# Side-chain recognition between a minibinder and a bacterial 3'-5' exonuclease

The target was a bacterial 3'-5' exonuclease.

Target sequence: MTTFTAIDFETANNARDSACAIGLVRVEQGKIVAEAVHLIRPPSLEFRFTWVHGITRDDVADAPDFATLWPEIAPFFEGVDFISAHNARFDRGVLEGCCDTYGLTPPPLPYLCTVDLARKMWNLRPTKLPDVCRYLAIPLDHHRADSDSRACAAIVIAALEDGWQHAAA

Starting binder sequence: MEWKEYRFRLRGYRVIIEVNAEEGVRIYIRSPRGRLSYLLVRREFPSDEAALQFGLDYADRMTR

Computed backbone of the complex, before any changes:
């Protein structure tokens, strides 16, 4: 049975290390076994994307930075087969960027892009998160880390139910 | 399936911990500006008290 963790980052600006929120959903044997959502204080408080996700510099004033939060995040990646994200190249870049800034080691795990998965499984066009969720009847409050990460997990679960198999590493 | 709810303040944060020994723990941590952190863990605990202690330990770490 497949074990994975779906992630979603929101970023304050264009810097790779500018994560200001993360959602994580751990799935074992097709079941969600843990969920977390955290605000993160980025290294720079220059916010350029509040209009997208609603997070301001004031919202993160009391939040831990990524290094302080890492002990709460890292256990989500223990014993998983892969990390999933919608447009996984973006989330991989953010995770690696944050780890690099704080001297942390990113999980040595493969990524599964749910854009690619949705295209493979259901031939969907367009393949933005709302489009895939509409097709699969998954509830979504888009640009919220909790809703987006949960939706990403649900997409992988739906693919597994439809016969998708993760290739062994 | 009955979840017990505990609400309190810790270091200026508002904390809600919901426990059910058979189902798991949910923890919400809020600053004056809104929700700062959320954790759900789905597992069996030896008791509601053990589940509560798990949530209290999490809240302690997250409010330092």
């Amino acid at each position: 049975m497949t074990t994975f963790t779906a992630i979603d980052f929101e970023t304050a600006n264009n810097a790779r290390d500018s994560a200001c929120a993360i959602g994580l959903v751990r799935v074992e044997q097709g079941k969600i076994v843990a969920e977390a959502v955290h605000l993160i204080r980025p290294p720079s408080l220059e916010f350029r994307f509040t209009w997208v996700h609603g997070i301001t510099r004031d919202d993160v004033a009391d939040a831990p930075d990524f290094a302080t939060l890492w002990p709460e995040i890292a256990p989500f990646f223990e014993g998983v087969d892969f990390i999933s994200a919608h447009n996984a190249r973006f989330d991989r870049g953010v995770l690696e960027g944050c780890c690099d800034t704080y001297g942390l080691t990113p999980p040595p795990l493969p990524y599964l892009c749910t854009v690619d998965l949705a295209r493979k499984m259901w031939n969907l066009r367009p393949t933005k998160l709302p489009d895939v969720c509409r097709y699969l009847a998954i509830p979504l409050d888009h640009h919220r880390a909790d809703s987006d990460s949960r939706a990403c997990a649900a997409i992988v679960i739906a693919a597994l139910e439809d016969g998708w198999q993760h290739a062994a590493a | 399936m009955e979840w017990k709810e505990y609400r309190f303040r810790l270091r200026g944060y508002r904390v809600i911990i919901e426990v059910n020994a058979e189902e798991g723990v949910r923890i919400y941590i809020r600053s004056p500006r809104g929700r700062l952190s959320y954790l759900l863990v789905r597992r069996e605990f030896p008791s509601d008290e053990a589940a509560l202690q798990f949530g209290l330990d999490y809240a302690d770490r997250m409010t330092r």

All structures and binding effects described here were computed, and would need experiments to confirm them.

## The pairing strand and the neighbouring helix

The first mutant of the binder was Ser37Arg+Leu39Tyr+Met62Gln. On the binder's fourth strand, Ser37 hydrogen-bonded to target His38 and Leu39 rested against target Phe76, while Met62, on the binder's helix, touched target Leu69 and Glu72. Together the mutations were expected to hurt binding severely. No reliable bound arrangement emerged, so the damage could not be traced to any one of them, and the starting design remained the parent sequence.

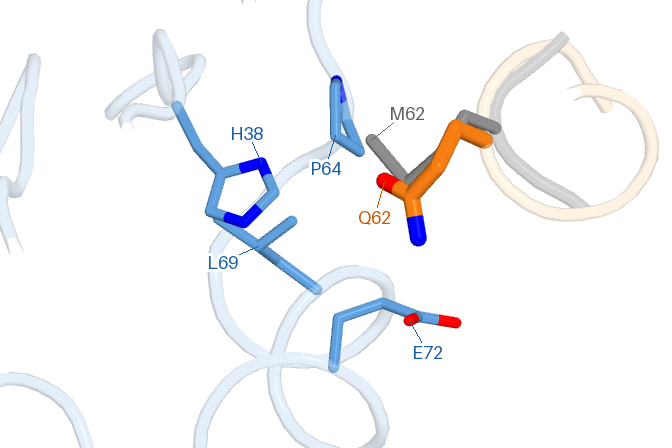
Met62Gln, with the mutant laid onto the earlier design's pose, showing the old side chain in gray, the new one in orange and target His38, Pro64, Leu69 and Glu72 in blue. These views use one predicted model apiece and draw its polar contacts as dashes; some don't hold up in repeat predictions, and the text doesn't count them.

Tyr13Leu+Ser37Glu+Arg61Met altered three polar contacts. Tyr13, on the binder's second strand, had hydrogen-bonded to the backbone of target Asp62, Ser37 to target His38, and the helix residue Arg61 had formed a salt bridge with target Glu72. This combination was also expected to hurt badly, and the binder could not be placed with confidence. Leucine and methionine lacked the groups needed for the old polar bonds, although each mutation's share remained unknown.

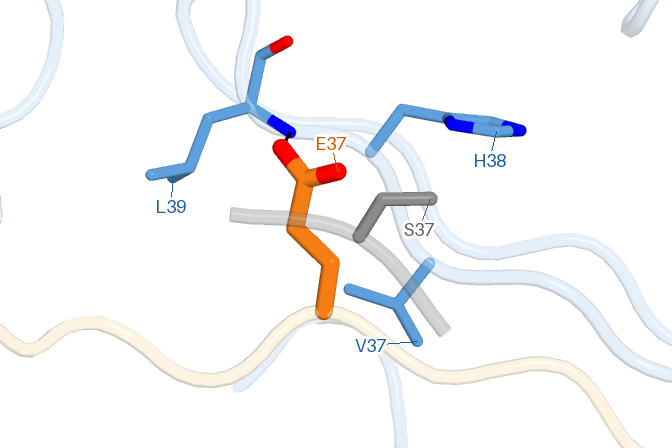
Ser37Glu beside target Val37, His38 and Leu39.

Leu39Thr changed only the binder strand residue that lay against target Phe76. That alone was expected to hurt greatly, leaving no dependable model of the complex. Threonine generally suits a strand, but it was probably too short and polar to cover the aromatic ring as leucine had.

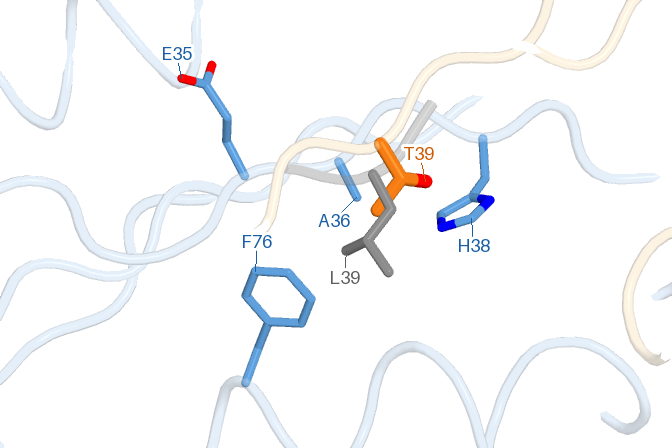
Binder Leu39Thr with target Glu35, Ala36, His38 and Phe76.

On the binder's helix, Arg61His replaced the salt-bridge partner of target Glu72. The mutation was expected to hurt. His61 lay against Glu72 and hydrogen-bonded to the backbone of target Thr68, and binder Ser31 gained a hydrogen bond to target Asp62. These additions apparently did not repay the loss of a charge pair, which a shorter, mostly neutral histidine was poorly equipped to keep.

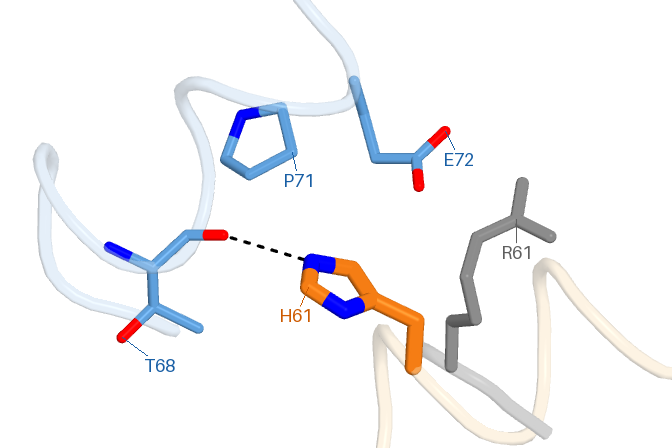
Arg61His near target Thr68, Pro71 and Glu72.

Leu39Phe exchanged the binder's aliphatic contact with target Phe76 for an aromatic side chain. Little change in binding was expected, and the parent sequence kept leucine. Phe39 still met Phe76, suggesting that either large nonpolar group could serve. Nearby gains and losses may have cancelled: binder Arg35 moved away from target Arg144 and touched target Leu39 and Asp59, while binder Leu36 lost its backbone hydrogen bond to target Leu39 and its contact with target Ala63.

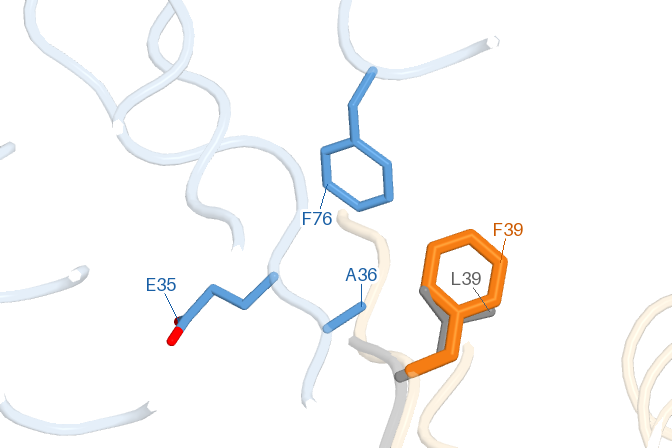
Binder Leu39Phe alongside target Glu35, Ala36 and Phe76.

Met62Gly removed the helix side chain that reached target Leu69 and Glu72. The expected effect was to hurt binding. Gly62 made no lasting contact, and although binder Ser31 engaged target Asp62, binder Ser37 and Tyr58 lost their respective contacts with target His38 and Glu72. Methionine probably filled space that supported its neighbours, and glycine may also have loosened the helix.

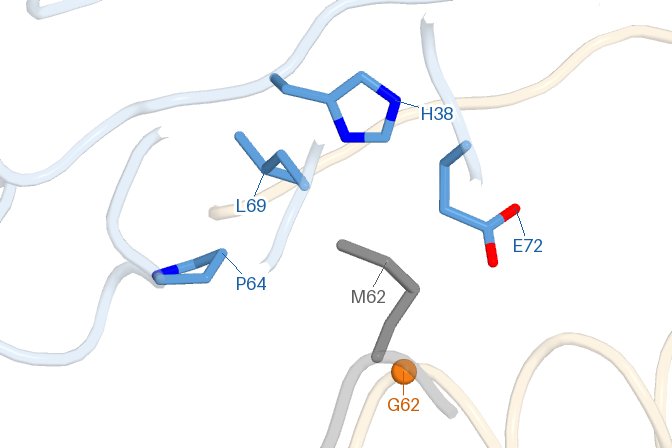
Met62Gly facing target His38, Pro64, Leu69 and Glu72.

Leu39Lys put a positive charge at the binder position opposite target Phe76. It was expected to hurt by a wide margin, and no trustworthy placement of the binder was obtained. Lysine had ample length, so the likely problem was the cost of bringing its charged tip into a nonpolar contact. Of the single substitutions here, only the large, hydrophobic phenylalanine had matched leucine.

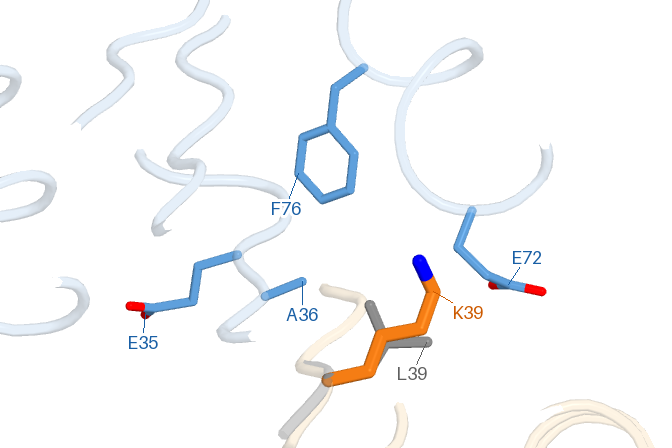
Binder Leu39Lys with target Glu35, Ala36, Glu72 and Phe76.

## The ends and middle of the pairing strand

Arg42Leu lay at the far end of the binder's fourth strand. Arg42 had paired its backbone with target Val33, leaned on that residue and hydrogen-bonded to the backbone of target Ile32. This mutation was expected to help, and it entered the parent sequence. Leu42 kept both interactions with Val33 while giving up the bond to Ile32, and binder Arg33 gained contact with target Asp62. A smaller, uncharged side chain plausibly sat more comfortably beside the two nonpolar target residues.

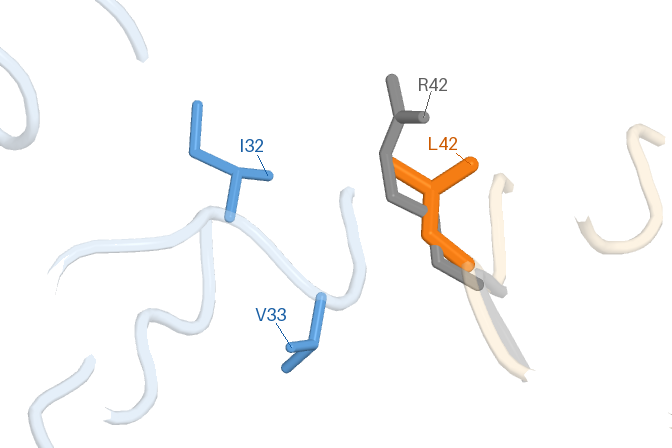
Arg42Leu next to target Ile32 and Val33.

Leu36Phe+Leu39Phe+Leu42Val reshaped three leucines along the same strand. Binder Leu36 had paired with the backbone of target Leu39 and touched target Ala63, while the other two met target Phe76 and Val33. Relative to the new parent sequence, the set was expected to hurt substantially. Phe39 and Val42 preserved their predecessors' contacts, but Phe36 lost the backbone bond and only grazed target Val37, His38 and Leu39. A poorly fitting ring at position 36 was therefore the leading suspect, though it was not tested alone.

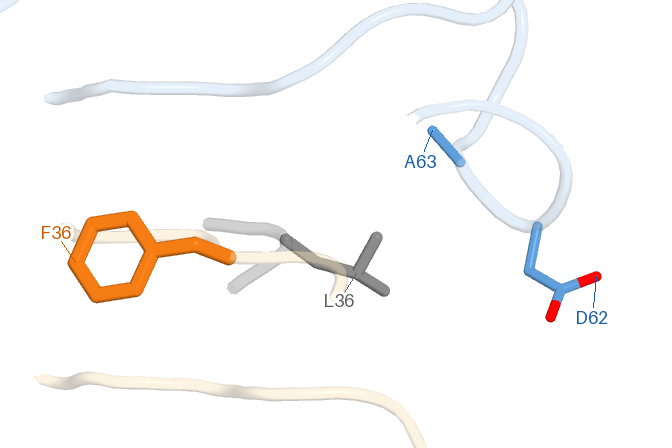
Leu36Phe near target Asp62 and Ala63.

Tyr38Ser+Leu39Pro changed the middle of the strand, where binder Tyr38 both covered target Val37 and paired with its backbone, and binder Leu39 met target Phe76. The pair was expected to hurt heavily, and the complex could not be modelled with confidence. Proline offered a likely explanation, since it lacks a backbone NH and distorts strands, but a contribution from serine could not be excluded.

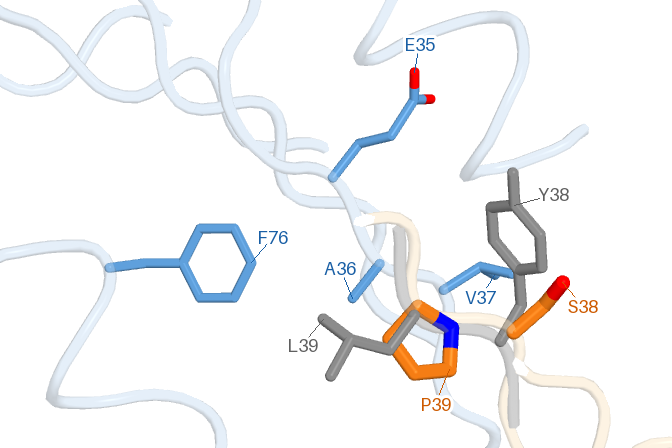
Binder Tyr38Ser+Leu39Pro opposite target Glu35, Ala36, Val37 and Phe76.

The next mutant was Tyr38Thr+Leu40Lys+Met62Glu. Binder Tyr38 and Leu40 had lain against target Val37 and Glu35, respectively, each with backbone hydrogen bonding, and Met62 in this parent sequence touched target His38, Leu69 and Glu72. Taken together, the three were expected to hurt. Both backbone pairings survived, but Thr38 no longer covered Val37, and Lys40 came near target Arg150. Glu62 lost the methionine's contacts and placed a negative charge beside Glu72. Lost packing or either pair of like charges could have been responsible.

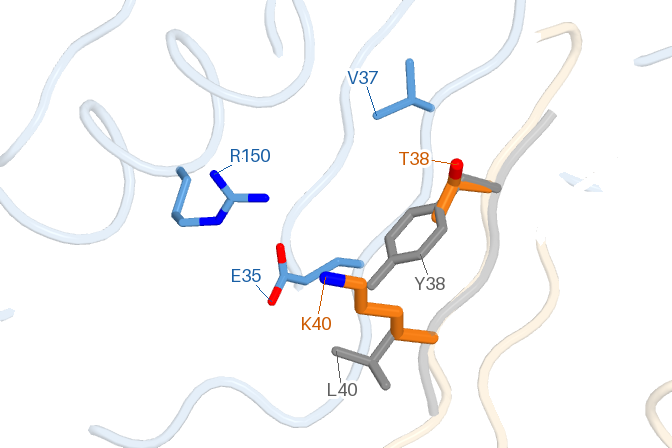
Tyr38Thr+Leu40Lys within the triple mutant, with target Glu35, Val37 and Arg150.

Tyr38Thr+Leu40Lys made the same two strand mutations opposite target Val37 and Glu35, with binder Met62 retained. This version was expected to help and became the parent sequence. Its contacts at positions 38 and 40 matched those of the triple mutant, which singled out Met62Glu as the earlier liability. Threonine's preference for strands may have steadied the pairing, and lysine may have complemented Glu35 despite the nearby target Arg150. No salt bridge to Glu35 appeared, however, and neither mutation could be credited separately.

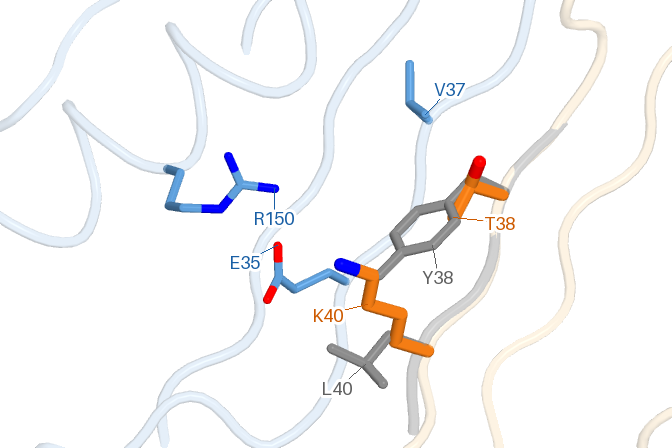
Tyr38Thr+Leu40Lys across from target Glu35, Val37 and Arg150.

Leu36Lys+Lys40Phe+Leu42Arg involved three binder residues that paired with the backbone at target Leu39, Glu35 and Val33. Leu36 had also touched target Ala63, Lys40 had lain along Glu35, and Leu42 had contacted target Ile32 and Val33. The mutant was expected to hurt binding sharply, even though all three backbone pairings persisted. Lys36 lost Ala63 and approached the like charge of target Arg144, Phe40 stayed against Glu35, and Arg42 restored a residue that had been less favorable before. Backbone pairing alone thus seemed insufficient when the side chains were mismatched.

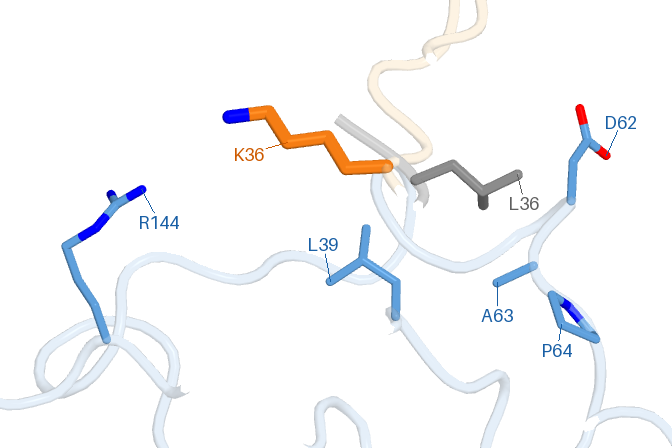
Leu36Lys among target Leu39, Asp62, Ala63, Pro64 and Arg144.

Ile16Thr+Arg35Pro+Leu42Asn combined a second-strand position that had no persistent target contact with both ends of the pairing strand. Binder Arg35 had sat near target Arg144, and Leu42 against target Ile32 and Val33. These mutations were expected to help, and all three were carried into the parent sequence. Thr16 made no steady contact either, while Pro35 merely brushed target Leu39 and removed a possible repulsion. Asn42 kept the Val33 interactions and hydrogen-bonded to the Ile32 backbone, as arginine once had, but without the charge or length. Either end of the strand could have supplied the gain, and an effect of Thr16 on the fold remained possible.

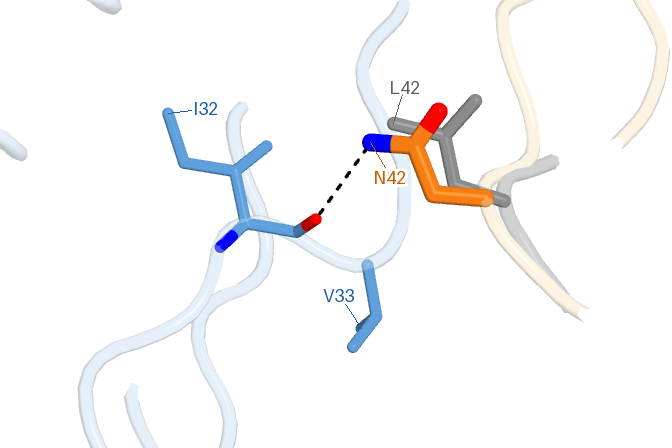
Leu42Asn beside target Ile32 and Val33.

## The loop and the strand's flanks

Arg33Lys lay in the binder loop leading into the pairing strand, where arginine touched target Ala61 and Asp62 and formed a salt bridge with the latter. The swap was expected neither to help nor to hurt appreciably, and it was not retained. Lys33 preserved the salt bridge, although the arginine's packing was lost, as was that of binder Ser31 against Asp62. The positive charge appeared to matter more than the shape that carried it.

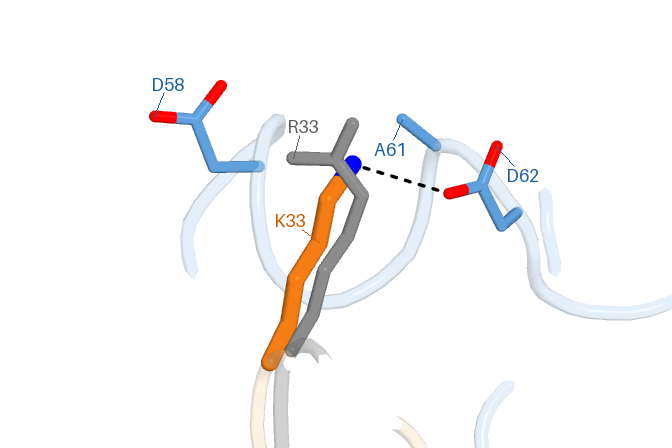
Arg33Lys with target Asp58, Ala61 and Asp62.

Thr38Glu changed a binder residue whose only contact was backbone pairing with target Val37. Binding was expected to stay about level, so threonine remained. Glu38 kept the pairing and added packing against Val37, but it also approached the negative charge of target Asp146. The two effects may have offset each other.

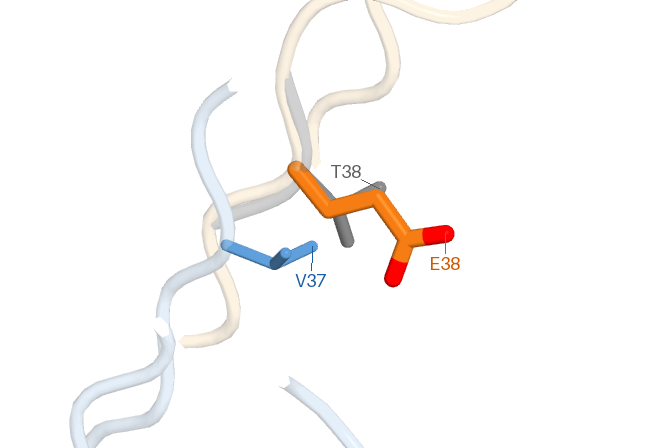
Thr38Glu opposite target Val37.

Val41Tyr enlarged a binder strand residue that only skimmed target Val33 and Ala34. No real difference was expected, and the parent sequence kept valine. Tyr41 made equally slight contact. Elsewhere, binder Arg43 reached Val33 and formed a salt bridge with target Glu28 while nearing target Arg26, and binder Leu39 lost contact with target Phe76. The new contacts may have compensated for that loss.

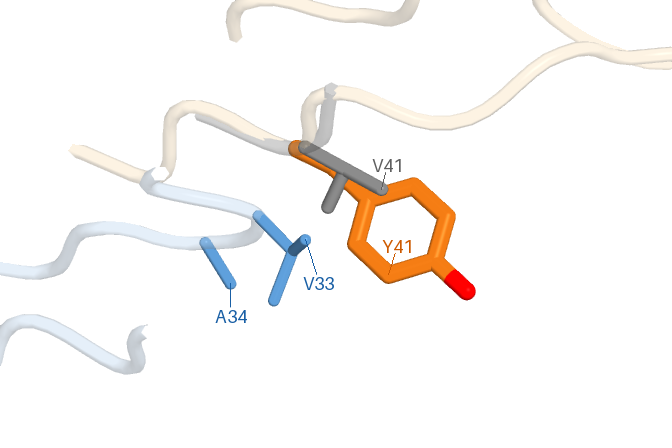
Val41Tyr near target Val33 and Ala34.

## The interface as a whole

The best design of the series carried Ile16Thr+Arg35Pro+Tyr38Thr+Leu40Lys+Arg42Asn. Relative to the starting sequence, these mutations together were expected to help greatly, and the interface was modelled with confidence.

Final binder sequence: MEWKEYRFRLRGYRVTIEVNAEEGVRIYIRSPRGPLSTLKVNREFPSDEAALQFGLDYADRMTR

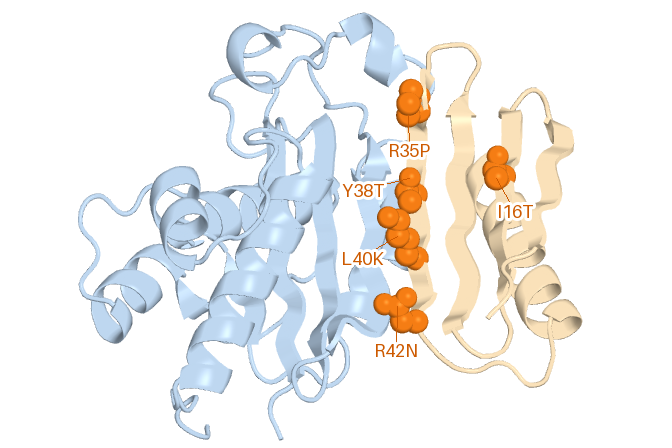
The whole final complex, with the target in pale blue, the binder in pale orange and the side chains that differ from the start as orange spheres.

The predictions favored a binder strand running along an exposed strand of the target, with binder positions 36, 38, 40 and 42 hydrogen-bonded to the backbone of target Leu39, Val37, Glu35 and Val33. On that frame they favored leucine at 36 against target Ala63, and leucine or phenylalanine at 39 against target Phe76. Threonine at 38 and lysine at 40 were preferred as a pair, with glutamate tolerated at 38. At 42, leucine was preferred to arginine, and the best design used another uncharged residue, asparagine. Binder Ser37 retained its bond to target His38, although it was never varied alone.

Beside the strand, the predictions favored methionine at binder position 62 against target His38, Leu69 and Glu72, arginine at 61 for Glu72, and either arginine or lysine at 33 for target Asp62. They argued against a small polar or charged residue at binder position 39, histidine at 61, and glycine or glutamate at 62. On the less certain evidence of combined mutations, they also disfavored an aromatic ring at 36, positive charge near target Arg144, and proline in the middle of the pairing strand, although proline was accepted at 35, just before the pairing began.